Designing a nanobody against a DUF2442 domain-containing protein

The target was a DUF2442 domain-containing protein from Bacteroidota: MFPKITTAIPKPDYKLEIEFDNKIWKEFSVLPYLNYPVFQPLKDTSFFNKIIVKYDTVVWGKEEIIDFDPFTLWTESTEISKKSATT

The starting nanobody, numbered sequentially rather than by an antibody scheme, was: QVQLVESGGGVVQPGRSLRLSCAASGFIDSILIMGWYRQAPGKQRELVASISVPTGITNYADSVKGRFTISRDNSKNTMYLQMNSLKPEDTAVYYCATYGYSPRTTRRYIHWGQGTQVTVSS

Backbone model:
Amino acid sequence: MFPKITTAIPKPDYKLEIEFDNKIWKEFSVLPYLNYPVFQPLKDTSFFNKIIVKYDTVVWGKEEIIDFDPFTLWTESTEISKKSATT
Amino acid sequence: QVQLVESGGGVVQPGRSLRLSCAASGFIDSILIMGWYRQAPGKQRELVASISVPTGITNYADSVKGRFTISRDNSKNTMYLQMNSLKPEDTAVYYCATYGYSPRTTRRYIHWGQGTQVTVSS
């Protein structure tokens, strides 16, 4: 079993910063997926930025058919430091 | 529809090697992940290794890291599992599997091969 997604933030260059319920942040690149037909709408940055966290994954579009496998998001991303300077 | 054919299983002594092959055919354009699973008698099927088709990123079970290597050939229709330094606990039926997405729904598909037996015994 792997941690579930709680937050996803779209970043420049087709990157996602994803928070998981174990409080780890990871960076996921959508770029390698953009040549697959189902993901090609994400090439439009305005559309890419309208990401929603739903169904334990990320989804795009009114019909919510553009998504990723949750295991893919966990395994193909790299841990990043999101340590806050908040005091 | 995807069809998966495994080959390369057999009986070997501990410390020896085997190479498993999985040939995929049919509707393969939507495959995103290819992998190997194994199931020993009385145990649950477990992931052994996987490879992402778009990224080439691999994932391995801890019990096989450093001994097993998953790869795909340049045709992208066949993947391999090189199994080195085999141990008796690697004895299982090994299944090729693929994950992909339906173009018409968000439902993820998993397709299973019929399995190939690997037996490691002295």
């Amino acid at each position: 079993m792997f941690p579930k997604i709680t937050t996803a933030i779209p970043k420049p260059d087709y990157k996602l910063e994803i928070e998981f319920d174990n409080k780890i942040w990871k960076e996921f690149s959508v770029l390698p997926y953009l040549n697959y037909p189902v993901f090609q709408p994400l090439k439009d940055t305005s559309f890419f930025n309208k990401i929603i966290v739903k169904y334990d994954t990320v989804v795009w579009g009114k019909e919510e058919i553009i998504d990723f496998d949750p295991f893919t998001l966990w395994t193909e991303s790299t841990e990043i430091s999101k340590k806050s300077a908040t005091t | 529809q995807v069809q998966l054919v495994e080959s390369g299983g057999g009986v070997v002594q501990p410390g020896r090697s085997l190479r498993l092959s999985c040939a995929a055919s049919g509707f393969i354009d939507s495959i995103l992940i290819m992998g190997w699973y194994r199931q020993a008698p009385g145990k649950q099927r477990e992931l052994v290794a996987s490879i992402s088709v778009p990224t080439g990123i691999t994932n391995y079970a801890d019990s096989v890291k450093g001994r097993f290597t998953i790869s795909r050939d340049n045709s992208k229709n066949t993947m391999y599992l090189q199994m080195n330094s085999l141990k008796p606990e690697d004895t299982a039926v090994y299944y090729c599997a693929t994950y992909g997405y339906s173009p018409r729904t968000t439902r993820r598909y998993i397709h299973w091969g019929q399995g190939t037996q690997v037996t490691v015994s002295s």

All structures and binding outcomes here were predicted by building and assessing computer models, not measured.

Round 1. The takeaway for P54F was that predicted binding deteriorated sharply. In the binder's CDR2 loop, P54 had nestled against target P32, Y33 and Y36, but the phenylalanine variant could not be placed reliably on the target. Proline is compact and restrains the backbone, so the larger ring may have crowded this patch or altered the loop. The starting sequence remained the working design.

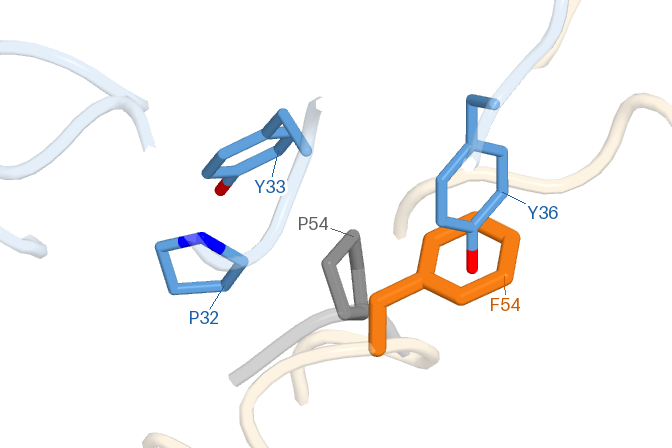
P54F laid onto the earlier pose beside target P32, Y33 and Y36, with the old side chain gray, the new one orange and target residues blue. These views use one predicted model apiece and draw its polar contacts as dashes; the discussion ignores those that don't recur across predictions.

Round 2. With I28T/P103G, the binder was predicted to bind about as well as before. Neither position, in CDR1 and CDR3 respectively, held a steady target contact before or after, which probably explains the tolerance. Binder N59 picked up a contact with target F71, but the pair was not kept.

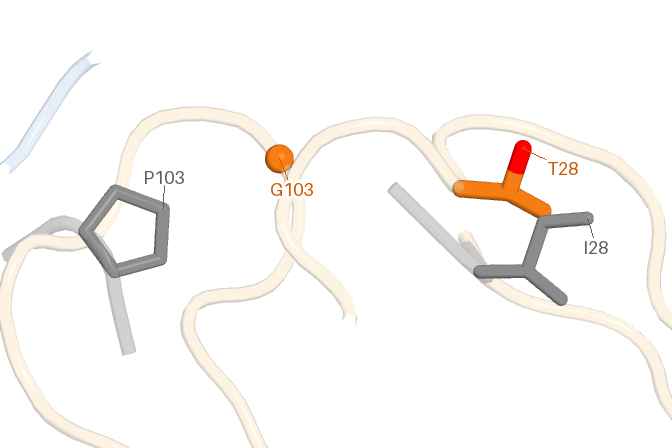
I28T/P103G, with no target residue near enough to draw.

Round 3. The computed effect of S52N/R108I was strongly unfavorable. Binder S52 in CDR2 had hydrogen-bonded to target E76, while R108 in CDR3 had formed a salt bridge with target D67 and rested against D69. The variant had no dependable binding geometry. Isoleucine cannot pair with a negative charge and asparagine is bulkier than serine, so either could have been responsible.

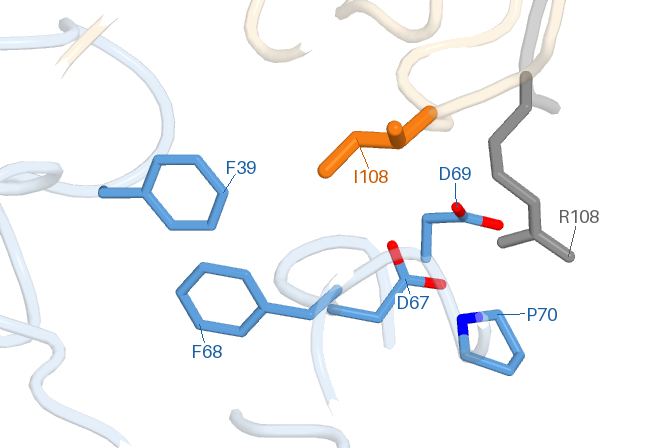
R108I with target F39, D67, F68, D69 and P70.

Round 4. For I57N, predicted binding fell steeply. The CDR2 isoleucine had lain against target E76, and the asparagine variant gave no trustworthy complex. Glutamate has a short hydrocarbon stretch beneath its charge, which a nonpolar neighbor may cover better than a small amide can.

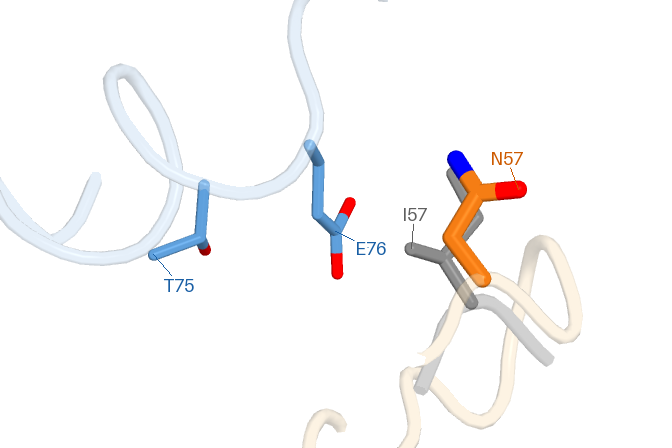
I57N with target T75 and E76.

Round 5. Y101L/R108H was expected to make the binder bind far worse. In CDR3, Y101 had only grazed target D67, F68 and D69, whereas R108 supplied the salt bridge to D67. Histidine is shorter and mostly uncharged, making it a doubtful substitute, but with two changes and no reliable placement the cause stayed open.

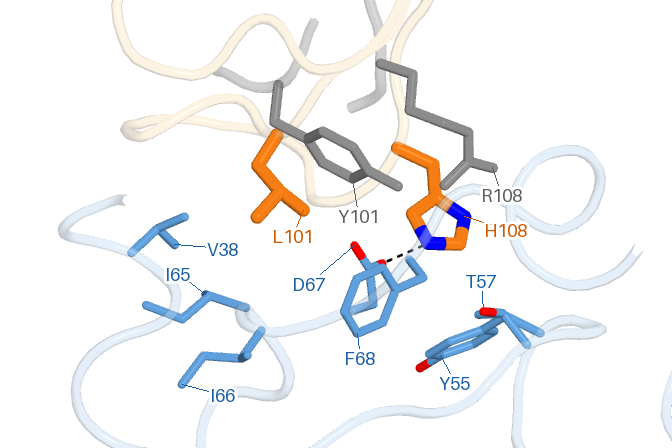
Y101L/R108H with target residues including V38, I65, D67 and F68.

Round 6. The modelled effect of Y99T/T106W, both in CDR3, was strongly favorable for binding. Binder T106 had touched target I65, while the tryptophan lay against P37 and V38, a nonpolar surface suited to a broad ring. Binder position 99 went from no steady contact to brushing target D69, and binder I33 also settled against D69. The new ring and the room freed at 99 could both have helped. The pair entered the working design.

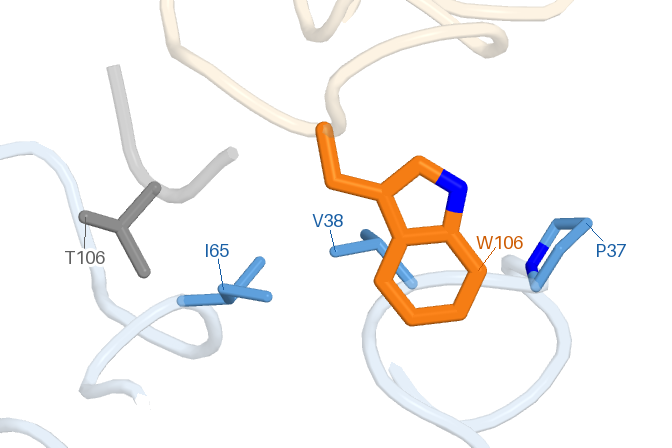
T106W with target P37, V38 and I65, the old binder laid onto the new pose.

Round 7. The verdict on L32F/R108P was a large drop in predicted binding. At CDR1 position 32, phenylalanine kept leucine's contacts with target Y33 and Y36 but exchanged F39 for D69. Proline at binder 108 retained only D69, giving up F68 and the D67 salt bridge. New hydrogen bonds, from the binder's I31 backbone to target Y36 and from binder S52 to target Y33, apparently could not compensate.

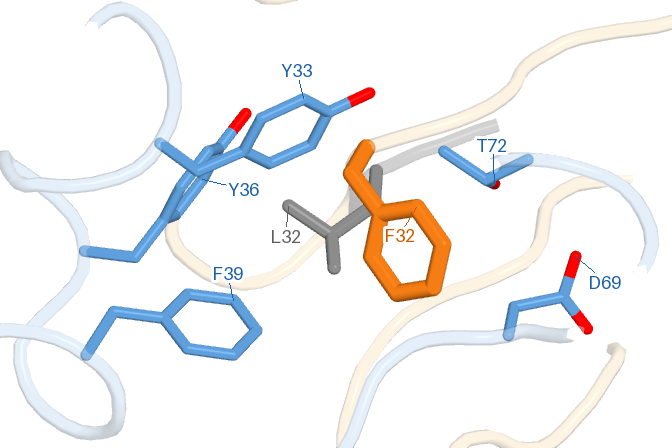
L32F with target Y33, Y36, F39, D69 and T72.

Round 8. Y101N left the binder with far weaker predicted binding. In the working design, this CDR3 tyrosine leaned on target V38, whereas asparagine merely skimmed F39 and D67. Binder I33 also lost touch with target D69, and framework L47 with target F71, suggesting that the ring helped seat the wider interface.

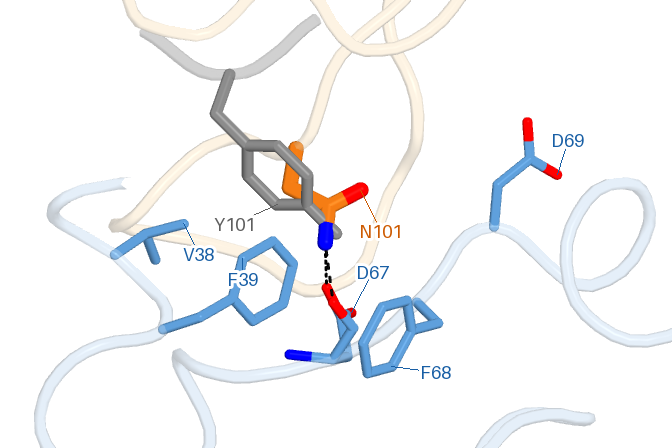
Y101N with target V38, F39, D67, F68 and D69.

Round 9. The computed effect of I33R was favorable for binding. This CDR1 isoleucine had simply rested against target D69. Arginine formed a salt bridge with that aspartate, lay against F71 and hydrogen-bonded to T72. Its long stem and charged tip seemed well matched to a patch mixing aromatic and polar groups, and the change was carried forward.

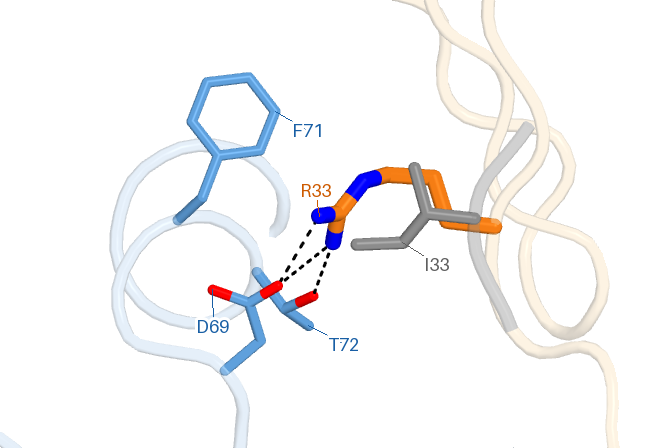
I33R with target D69, F71 and T72.

Round 10. The takeaway for L32I/R108Y was that predicted binding deteriorated. Isoleucine at binder 32 no longer reached target F39. Tyrosine at 108 spread across target D67 to P70 and made a backbone hydrogen bond with D67, but the salt bridge was gone. Binder R33 switched its salt bridge from target D69 to E76 and bonded to T75, while binder S52 and N59 lost packing contacts. The losses seemed to outweigh the gains, and the pair was dropped.

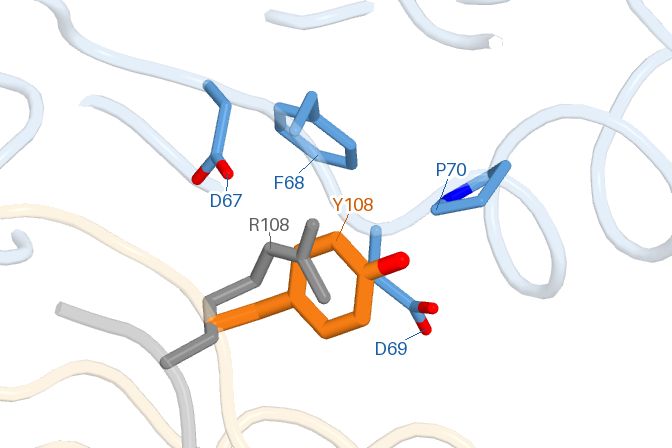
R108Y with target D67, F68, D69 and P70.

Round 11. I57K/R108H was predicted to make the binder bind much worse. Lysine at 57 preserved the contact with target E76 and added a hydrogen bond to its backbone. Histidine at 108 touched only target D69, and binder W106 slipped off target P37. The missing D67 salt bridge was a plausible cause, although the lysine was never tested alone.

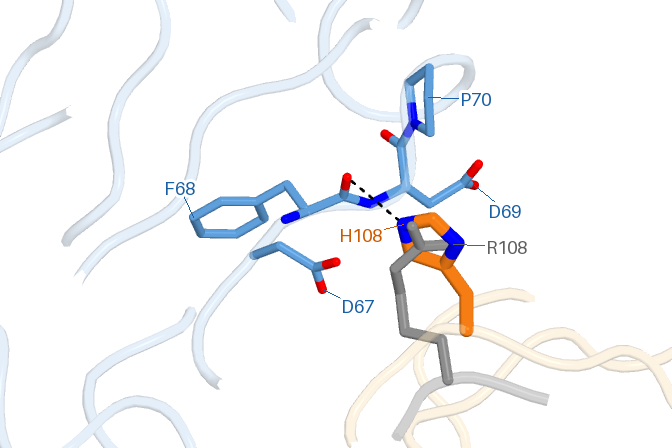
R108H with target D67, F68, D69 and P70.

Round 12. The modelled effect of W106T/R108Q was strongly unfavorable. Returning binder 106 to threonine kept target V38 but surrendered P37 and I65. Glutamine at 108 hydrogen-bonded to the backbone of target D67, replacing arginine's salt bridge and packing. Nonpolar coverage and charge pairing dwindled together, so their costs could not be separated.

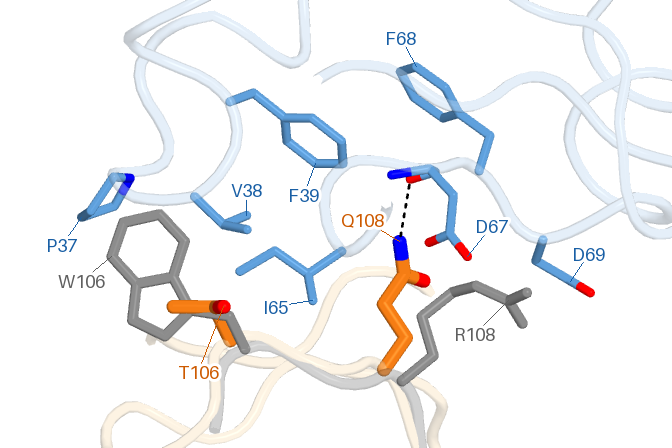
W106T/R108Q with target residues including P37, V38, I65 and D67.

Round 13. For V53Y/T55M, both in CDR2, predicted binding declined sharply. Position 53 only brushed target Y36 with either side chain. Methionine at 55 stayed against target P32 but lacked threonine's hydroxyl, and the hydrogen bond to E76 disappeared. Binder W106 also lost target I65. These losses may have outweighed a new hydrogen bond between the binder's I31 backbone and target Y36.

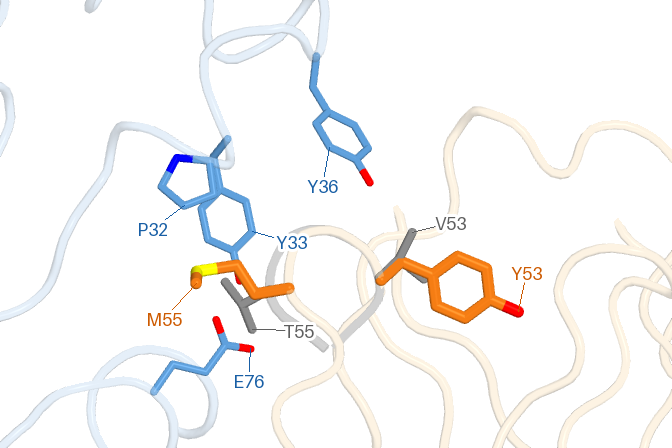
V53Y/T55M with target P32, Y33, Y36 and E76.

Round 14. With D29S/P54L, the binder was expected to hold the target far less well. Local contacts did not explain this: CDR1 position 29 still grazed target Y36, and leucine at 54 still met P32, Y33 and Y36. Farther away, binder R33 traded its bonds to target D69 and T72 for a salt bridge with E76, and binder I31 gained a backbone hydrogen bond to target Y36. The binder may have shifted in its seat.

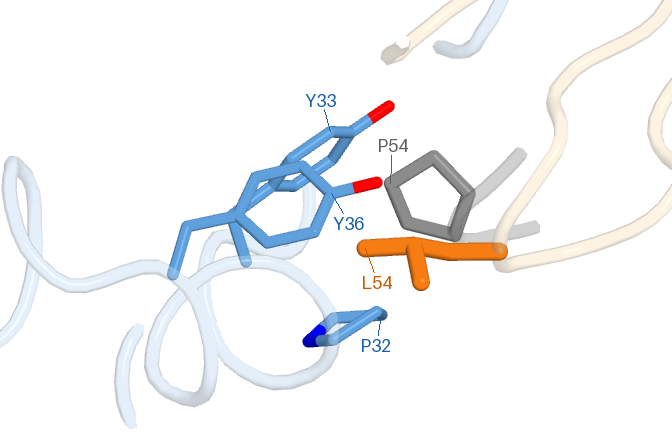
P54L with target P32, Y33 and Y36.

Round 15. The computed effect of R33Q/T99I was unfavorable for binding. Glutamine at binder 33 lost the salt bridge to target D69 and scarcely reached F71 and T72, while isoleucine at 99 lost threonine's light touch on D69. Binder R108 gained a salt bridge to target D69, and binder R107 a hydrogen bond to the backbone of target E63, perhaps cushioning the loss.

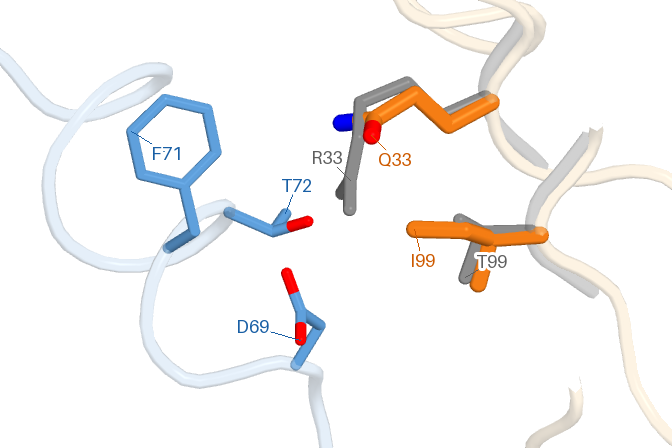
R33Q/T99I with target D69, F71 and T72.

Round 16. The takeaway for Y109E was that predicted binding held steady. This CDR3 position had no lasting target contact with either side chain, which probably let it absorb a new negative charge. The working design kept its tyrosine.

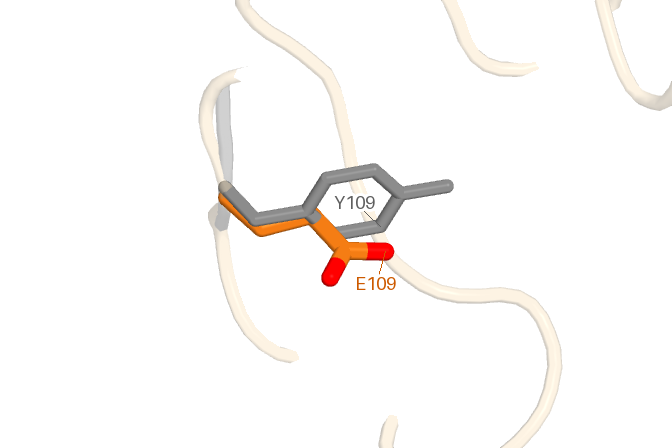
Y109E, with no target residue near enough to draw.

Round 17. S50T was predicted to leave the binder binding much as before. Threonine's extra methyl group turned a glancing CDR2 contact with target F71 into closer packing, but brought no clear benefit, and the change was not adopted.

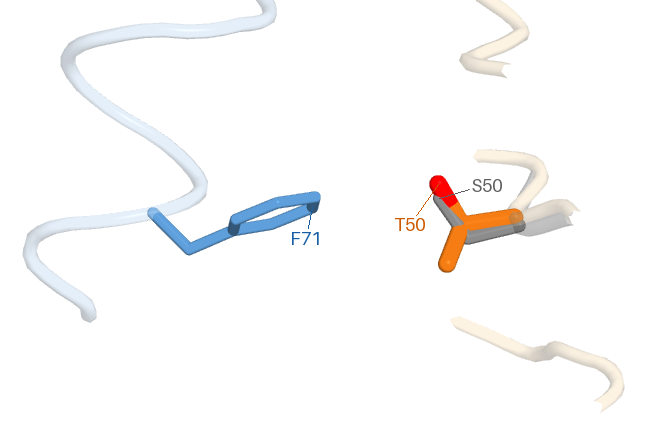
S50T with target F71.

The best design overall was the one from round 9, carrying I33R/Y99T/T106W and predicted to bind far better than the start. Its sequence was: QVQLVESGGGVVQPGRSLRLSCAASGFIDSILRMGWYRQAPGKQRELVASISVPTGITNYADSVKGRFTISRDNSKNTMYLQMNSLKPEDTAVYYCATTGYSPRTWRRYIHWGQGTQVTVSS

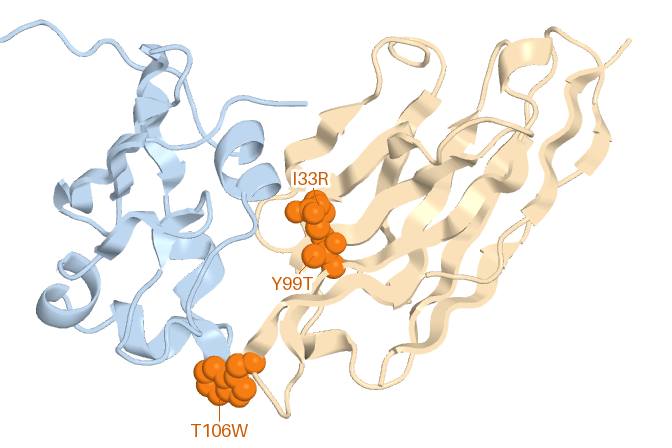
The final complex, with the target pale blue, the binder pale orange and the side chains of I33R/Y99T/T106W as orange spheres.

In the confidently modelled final interface, the predictions favored positive charge facing the target's acidic loop, with binder R33 paired to target D69 and binder R108 to target D67. They also favored large aromatic rings in CDR3, with W106 over target P37, V38 and I65, and Y101 against target Y36 and V38. Smaller nonpolar residues suited the neighboring patch, where binder L32 met target Y33, Y36 and F39, and binder P54 met target P32, Y33 and Y36. Target E76 took hydrogen bonds from the binder's small polar S52 and T55 and packing from I57, while binder L47 and N59 rested on target F71.

The predictions argued against bulkier residues at binder 54 and against asparagine at 57 or 101. Every variant lacking R108 also fared worse, though each carried a second change. Extra hydrogen bonds were no assurance of better predicted binding when they came at the expense of existing salt bridges or nonpolar packing.